# Tuning a nanobody against a DUF1893 protein

The target was a DUF1893 domain-containing protein from Atopobiaceae, and the sequence used may represent only one domain of it.

Target sequence: MWSRSMVGTSTPATSDADMARARELLLAGGTTVAAVKGDVVLTSMEKGVRPLMKWVSRGISLEGFSVADKVVGKAPALLYCLLRARAVYAPVMSLPAKKMLEERGIAVSYDVGVNQVLNARRTGQCPVDASVADIDNPEAGLEAIGKCLERLAGTGGPAASHQ

Starting nanobody sequence: QVQLQESGGGLVQAGGSLRLSCAVSGITVSEVIMYWYRQAPGKQRELVAIIFPSGSTGYADSAKGRFTISRDNTKNTVYLQMDNLKPEDTAVYYCNADDDSISYWGQGTQVTVSS

Predicted structure:
Amino acid sequence: MWSRSMVGTSTPATSDADMARARELLLAGGTTVAAVKGDVVLTSMEKGVRPLMKWVSRGISLEGFSVADKVVGKAPALLYCLLRARAVYAPVMSLPAKKMLEERGIAVSYDVGVNQVLNARRTGQCPVDASVADIDNPEAGLEAIGKCLERLAGTGGPAASHQ
Amino acid sequence: QVQLQESGGGLVQAGGSLRLSCAVSGITVSEVIMYWYRQAPGKQRELVAIIFPSGSTGYADSAKGRFTISRDNTKNTVYLQMDNLKPEDTAVYYCNADDDSISYWGQGTQVTVSS
């Protein structure tokens, strides 16, 4: 008896299961981001926005995906808007990121809210998030993030490792 | 070799207090982000408190005003002071450190709050 099919949209219970799985994958260790939609799972061990930049460049869509990400500042939030994520959970989320995601209809959950995400050396704000502080258009954000990453790579260090 | 060892858990009456400790070796607690997570039976592990190298802190809404994260750099130890405990605070509490791309976890310490 097939009363359920792939034709149907995610229900609240199905979406809860995807997020529960994404959170389990995130906290098991070895990943910085986990995105789940049914049987489809995307993960990465790369820090900051790097997995998201790669997914954008490869034309990947996160439509319908529930995402767990260790730390979400405004730059990752702009990229989740471009990727069209359904829901984002993070243990740590900045208030600007929360605002960006909510304004674009992405479901948001987090454990600890912070005013800003710190750089890898923890001496100040994440430079990638700083590069988009005044940018609310996700496409403009993508360009600014790319330029910021080029500048950071040119200065010789992964100072923005979580970014 | 990085090791995190939690202690200080136990059974306490509602309204009581406990102080958890996380002794750390192999990394310097003042140079990384340190976290306290908890996991209640049947629930997913959730972040409760965070302390940054700068000394800035953050708390989950359920912990604000009752819990205080701190550290002692000379002992390389992180603490979670838990006051006005409630039955819903019953969980295994985990110390966690993120260092570069590696996440380190302690084995956890049980906190049980009876009504």

The site combined helix, strand and loop surfaces, with nonpolar patches flanked by charged side chains. Residues are numbered sequentially along each chain, without an antibody numbering scheme. All structures and binding changes described here were predicted by a computational model, and none was observed in an experiment.

In the starting complex, the nanobody's framework supplied much of the interface. Its Y37 lay against target L27 and P91, its Q44 and R45 met the helical target residues A20 and R23, and its L47 rested on target P91, D111 and V112. CDR1 and CDR2 faced target V114, L118 and R122, while CDR3 reached target K47 and K70.

Each mutant was made from, and compared with, the best design up to that point, called the baseline. Changes always refer to nanobody residues.

## 1. S101T

S101T, in CDR3, left predicted binding unchanged. The serine had only grazed target M45 and K47, and threonine grazed K47 alone. Threonine keeps the hydroxyl and adds a methyl group, which apparently found little to do at this edge of the site. The baseline kept its serine.

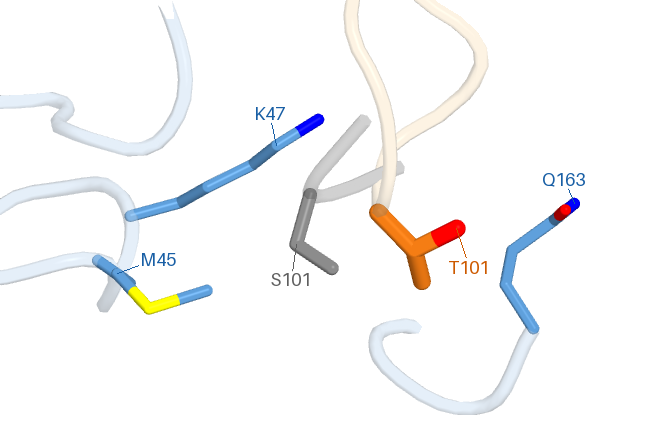
S101T is shown near target M45, K47 and Q163, with the old side chain in gray, the new one in orange and target residues in blue. Only one of the repeated predictions is pictured each time, with dashes for its possible hydrogen bonds; the discussion ignores those that don't recur across predictions.

## 2. Y59F

The CDR2 change Y59F was predicted to be harmless, though it brought no gain. Both rings made only slight contact with target D111 and V112. Since the two differ by just a hydroxyl, that group probably contributed little to the interface. Tyrosine was retained.

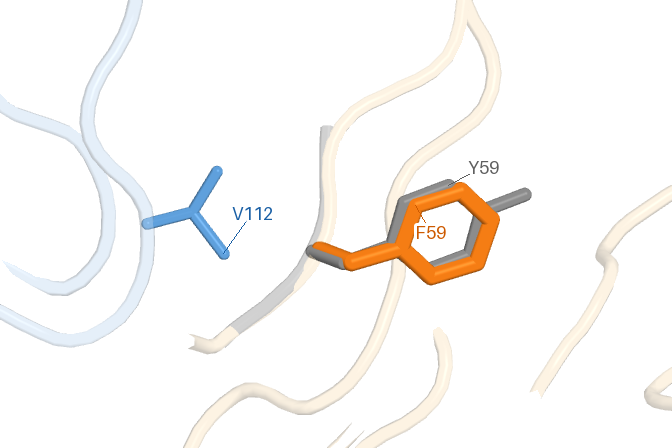
Y59F is shown beside target V112.

## 3. S103W

With S103W in CDR3, predicted affinity stayed about level. The serine had formed a hydrogen bond with target K70, whereas tryptophan lay against both K70 and L27. A polar bond was thus exchanged for a broader surface contact, and the two may have been of similar value. The change was not kept.

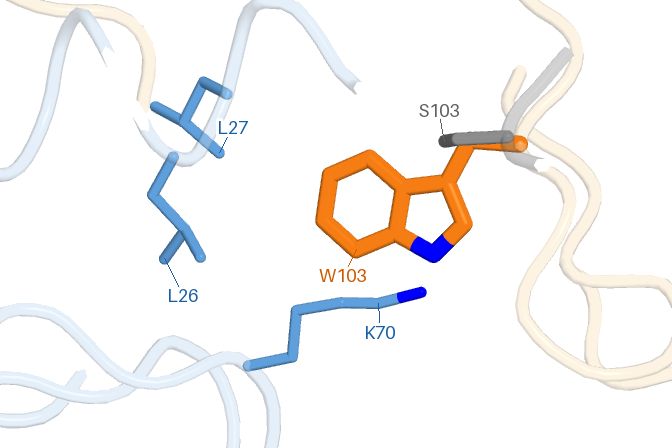
S103W is shown with target L26, L27 and K70.

## 4. D98A

D98A, also in CDR3, was expected to hurt. The aspartate had formed a salt bridge with target K70, and the short, uncharged alanine made no lasting contact with the target. Losing a negative partner for this lysine was the likely cost, so D98 stayed.

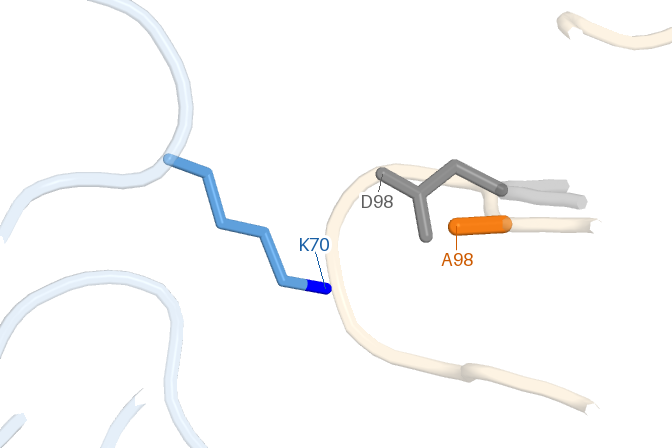
D98A is shown next to target K70.

## 5. S54N

Predicted binding was improved by S54N in CDR2. Serine had brushed target L118, and the longer asparagine brushed R122 as well. Elsewhere, the hydrogen bond from nanobody S103 to target K70 disappeared. An amide is a reasonable neighbour for an arginine, but such faint contacts did not clearly explain the gain. This mutant became the baseline.

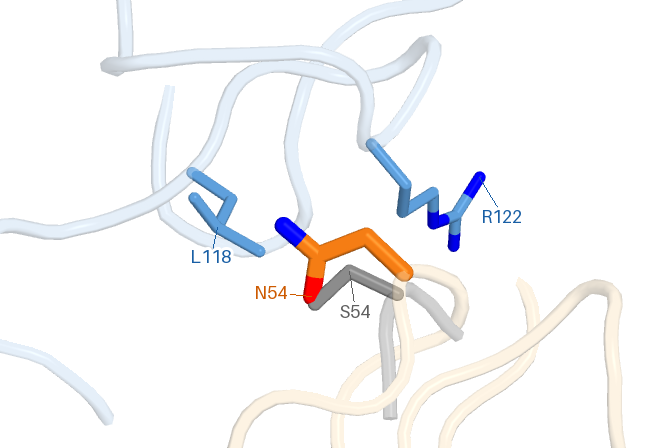
S54N is shown with target L118 and R122.

## 6. F52I

F52I, in CDR2, made predicted affinity fall sharply. The phenylalanine ring had covered target V114 and L118. Isoleucine held on to L118 and met the target's terminal Q163, but lost V114, and a new hydrogen bond from nanobody W105 to the backbone of target L27 did not make up the difference. The shorter, branched side chain seemed unable to span the nonpolar patch. The baseline was left as it was.

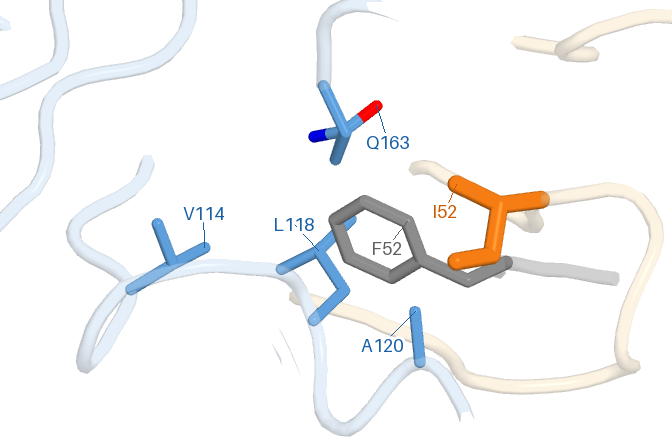
F52I is shown among target V114, L118, A120 and Q163.

## 7. I33N

The CDR1 change I33N was predicted to be helpful. In the baseline, isoleucine had only skimmed target R122, and asparagine had no steady partner on the target. The larger differences lay elsewhere: nanobody E31 and D99 formed salt bridges with target R121, while nanobody P53 came away from R122.

A polar residue may have suited this arginine-rich loop better than a hydrocarbon did, letting the neighbouring side chains settle differently. The baseline now carried S54N+I33N.

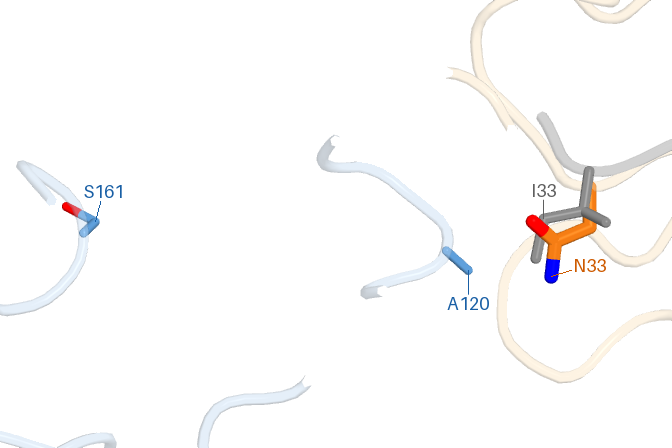
I33N is shown with target A120 and S161.

## 8. N54L

The N54L mutant was inferior by the score. In the current baseline, the CDR2 asparagine rested against target T123. Leucine touched both T123 and R122, and nanobody P53 returned to R122, but the salt bridges from nanobody E31 and D99 to target R121 were lost.

Leucine resembles asparagine in size but has no side-chain hydrogen bonding, which suggested that polarity mattered more here than added contact. Asparagine remained.

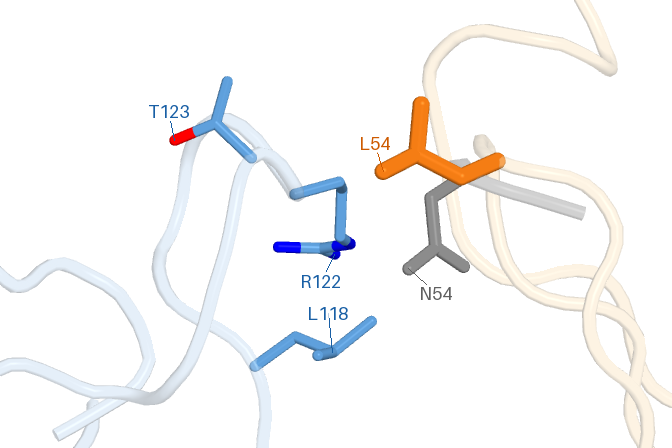
N54L is shown against target L118, R122 and T123.

## 9. F52M

Predicted binding was reduced by F52M. Methionine maintained the contact with target L118 but gave up the one phenylalanine had made with V114, and nanobody E31 lost its salt bridge to target R121. As with isoleucine, being hydrophobic was evidently not enough: a flexible chain did not seem to replace a broad, flat ring. The mutant was set aside.

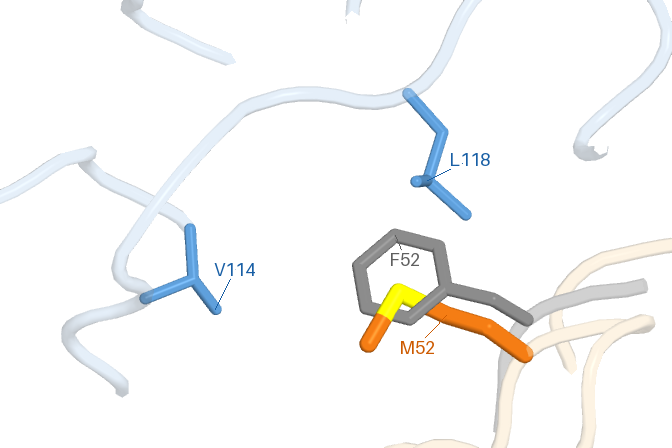
F52M is shown with target V114 and L118.

## 10. N33L

N33L in CDR1 was predicted to be harmful. Where asparagine had lacked a steady contact, leucine leaned on target R122. Nanobody P53 also met R122 and nanobody D100 settled against target K47, while the E31 and D99 salt bridges to target R121 broke.

Both leucine and isoleucine had now fared worse than asparagine, supporting the inference that this position preferred a polar group. N33 was kept.

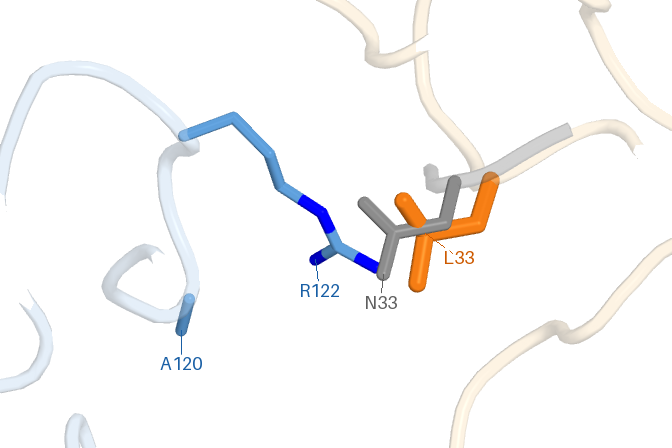
N33L is shown near target A120 and R122.

## 11. V32S

V32S, in CDR1, made no appreciable difference to predicted binding. Valine had just reached target R121, serine made no consistent contact, and nanobody P53 moved against target A120. The valine's light touch appeared dispensable, but with nothing gained the baseline stood.

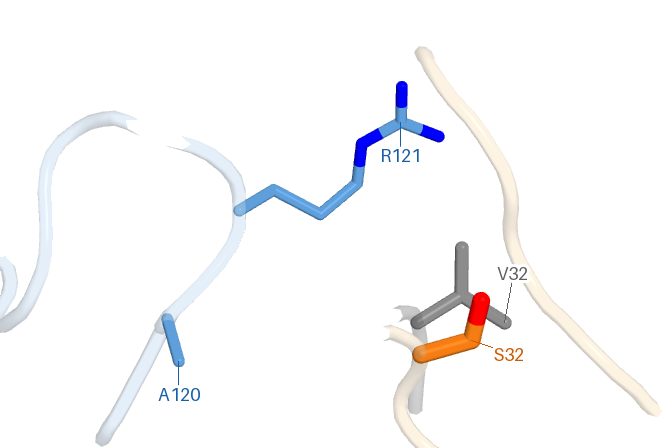
V32S is shown with target A120 and R121.

## 12. F52I

Tried again on the baseline that now included N33, F52I was expected to hurt, though by less than before. Isoleucine again retained target L118 and lost V114. Nanobody N33 gained a hydrogen bond to target R122, P53 contacted the same arginine, and W105 bonded to the backbone of target L27, while the E31 and D99 salt bridges to target R121 vanished.

The loss of V114 in both backgrounds strengthened the case that covering it mattered. Phenylalanine stayed in place.

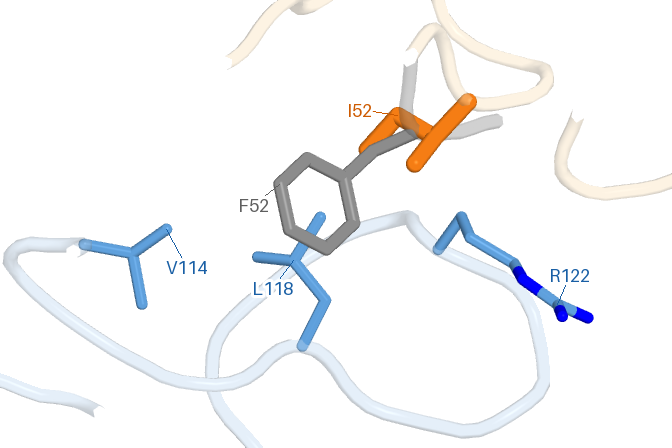
F52I is shown with target V114, L118 and R122.

## 13. V32T

Predicted binding was essentially unchanged by V32T. Threonine, close to valine in shape, swapped a glancing contact with target R121 for one with A120. Nanobody P53 and W105 gained contacts with target A120 and L27, respectively, and E31 lost its salt bridge to target R121. Position 32 seemed to accept small side chains whether polar or not, and valine was retained.

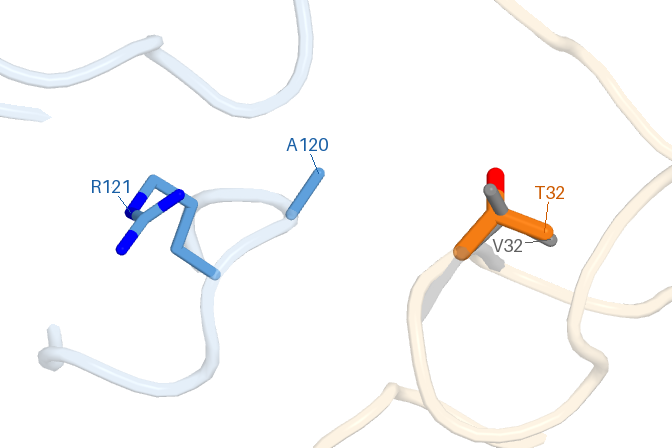
V32T is shown beside target A120 and R121.

## 14. P53F

The CDR2 mutant P53F came out about even by the score. Proline had hardly reached target A120, whereas phenylalanine spread across L118, N119, A120 and R122. Nanobody D100 also came to rest on target K47, and the salt bridge between nanobody E31 and target R121 was lost.

The extra contact may have been offset by that loss, or by giving up proline's rigidity. The change was not carried forward.

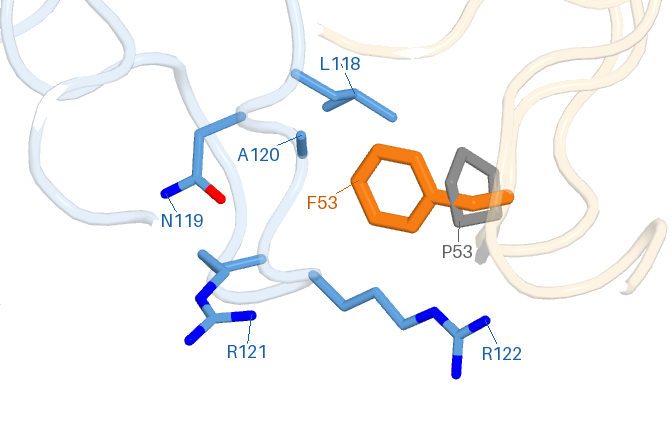
P53F is shown along target L118, N119, A120, R121 and R122.

## 15. V32F

With V32F, predicted affinity fell steeply. The ring made no stable target contact in place of valine's slight one with R121. Nanobody E31 and D99 lost their salt bridges to target R121, and nanobody F52 lost its hold on target V114.

Since serine and threonine had been tolerated, bulk was the likely problem, perhaps because it displaced CDR1 and the neighbouring loops. The baseline kept valine.

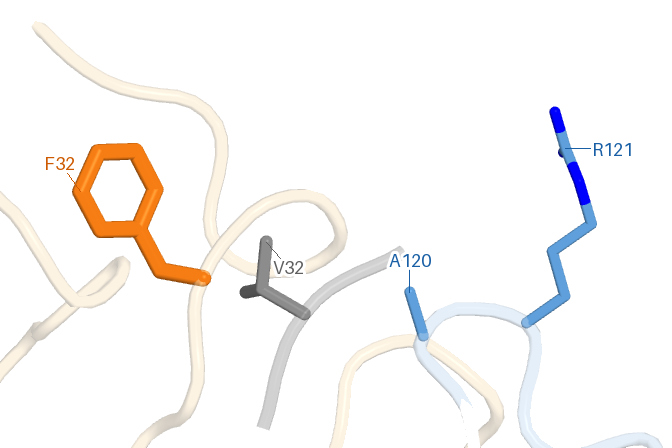
V32F is shown with target A120 and R121.

## 16. F52W

Predicted affinity rose with F52W. Tryptophan preserved phenylalanine's contacts with target V114 and L118 and extended to R122. Nanobody N33 formed a hydrogen bond with that arginine, P53 lay against it, and R45 gained contact with target L27. The E31 and D99 salt bridges to target R121 were lost, as was the hydrogen bond from nanobody Q44 to the backbone of target A20.

The larger ring system plausibly helped by covering the nonpolar patch while offering an aromatic surface to the arginine. The change was kept, showing that predicted binding could improve even without the R121 salt bridges.

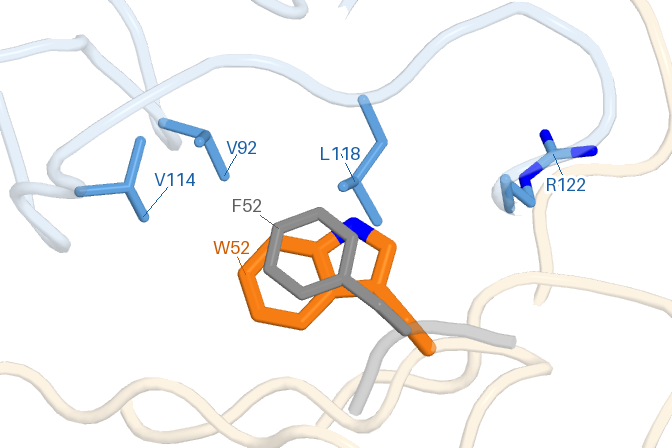
F52W is shown among target V92, V114, L118 and R122.

## The resulting design

The best design carried I33N+F52W+S54N. Its predicted binding was greatly improved over the start, and its interface was modelled with confidence.

Final nanobody sequence: QVQLQESGGGLVQAGGSLRLSCAVSGITVSEVNMYWYRQAPGKQRELVAIIWPNGSTGYADSAKGRFTISRDNTKNTVYLQMDNLKPEDTAVYYCNADDDSISYWGQGTQVTVSS

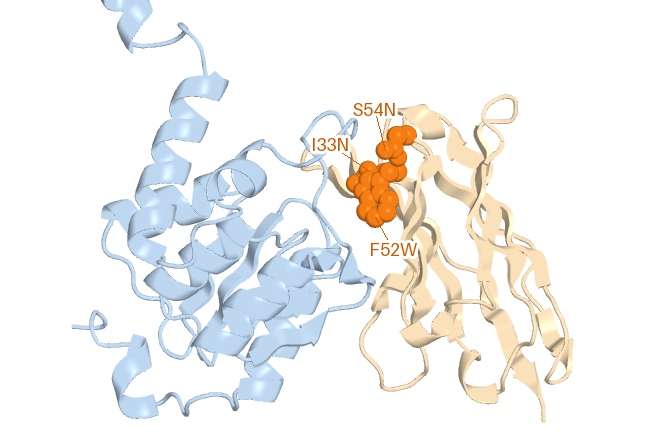
The whole final complex is shown with the target in pale blue, the nanobody in pale orange and the side chains that differ from the start as orange spheres.

## What this target wants from a binder

The predictions favored a large aromatic side chain at nanobody position 52, spanning target V114 and L118 and ideally reaching R122. Beside the target's arginine-bearing loop, they favored asparagine at nanobody positions 33 and 54 and a small residue at 32. In CDR3, they favored the acidic D98 opposite target K70. Nanobody D100 similarly paired with target K47, though it was never varied.

The framework contacts were also untested, but formed much of the final modelled interface. Nanobody Y37, R45 and W105 gathered around target L27, Q44 and R45 met target R23, and the nonpolar L47 rested on target P91, D111 and V112. The substitutions tried at nanobody positions 53, 59, 101 and 103 made little predicted difference, even when they added contact.

The predictions argued against isoleucine or methionine at 52, leucine or isoleucine at 33, leucine at 54, a bulky ring at 32, and removing the negative charge at 98.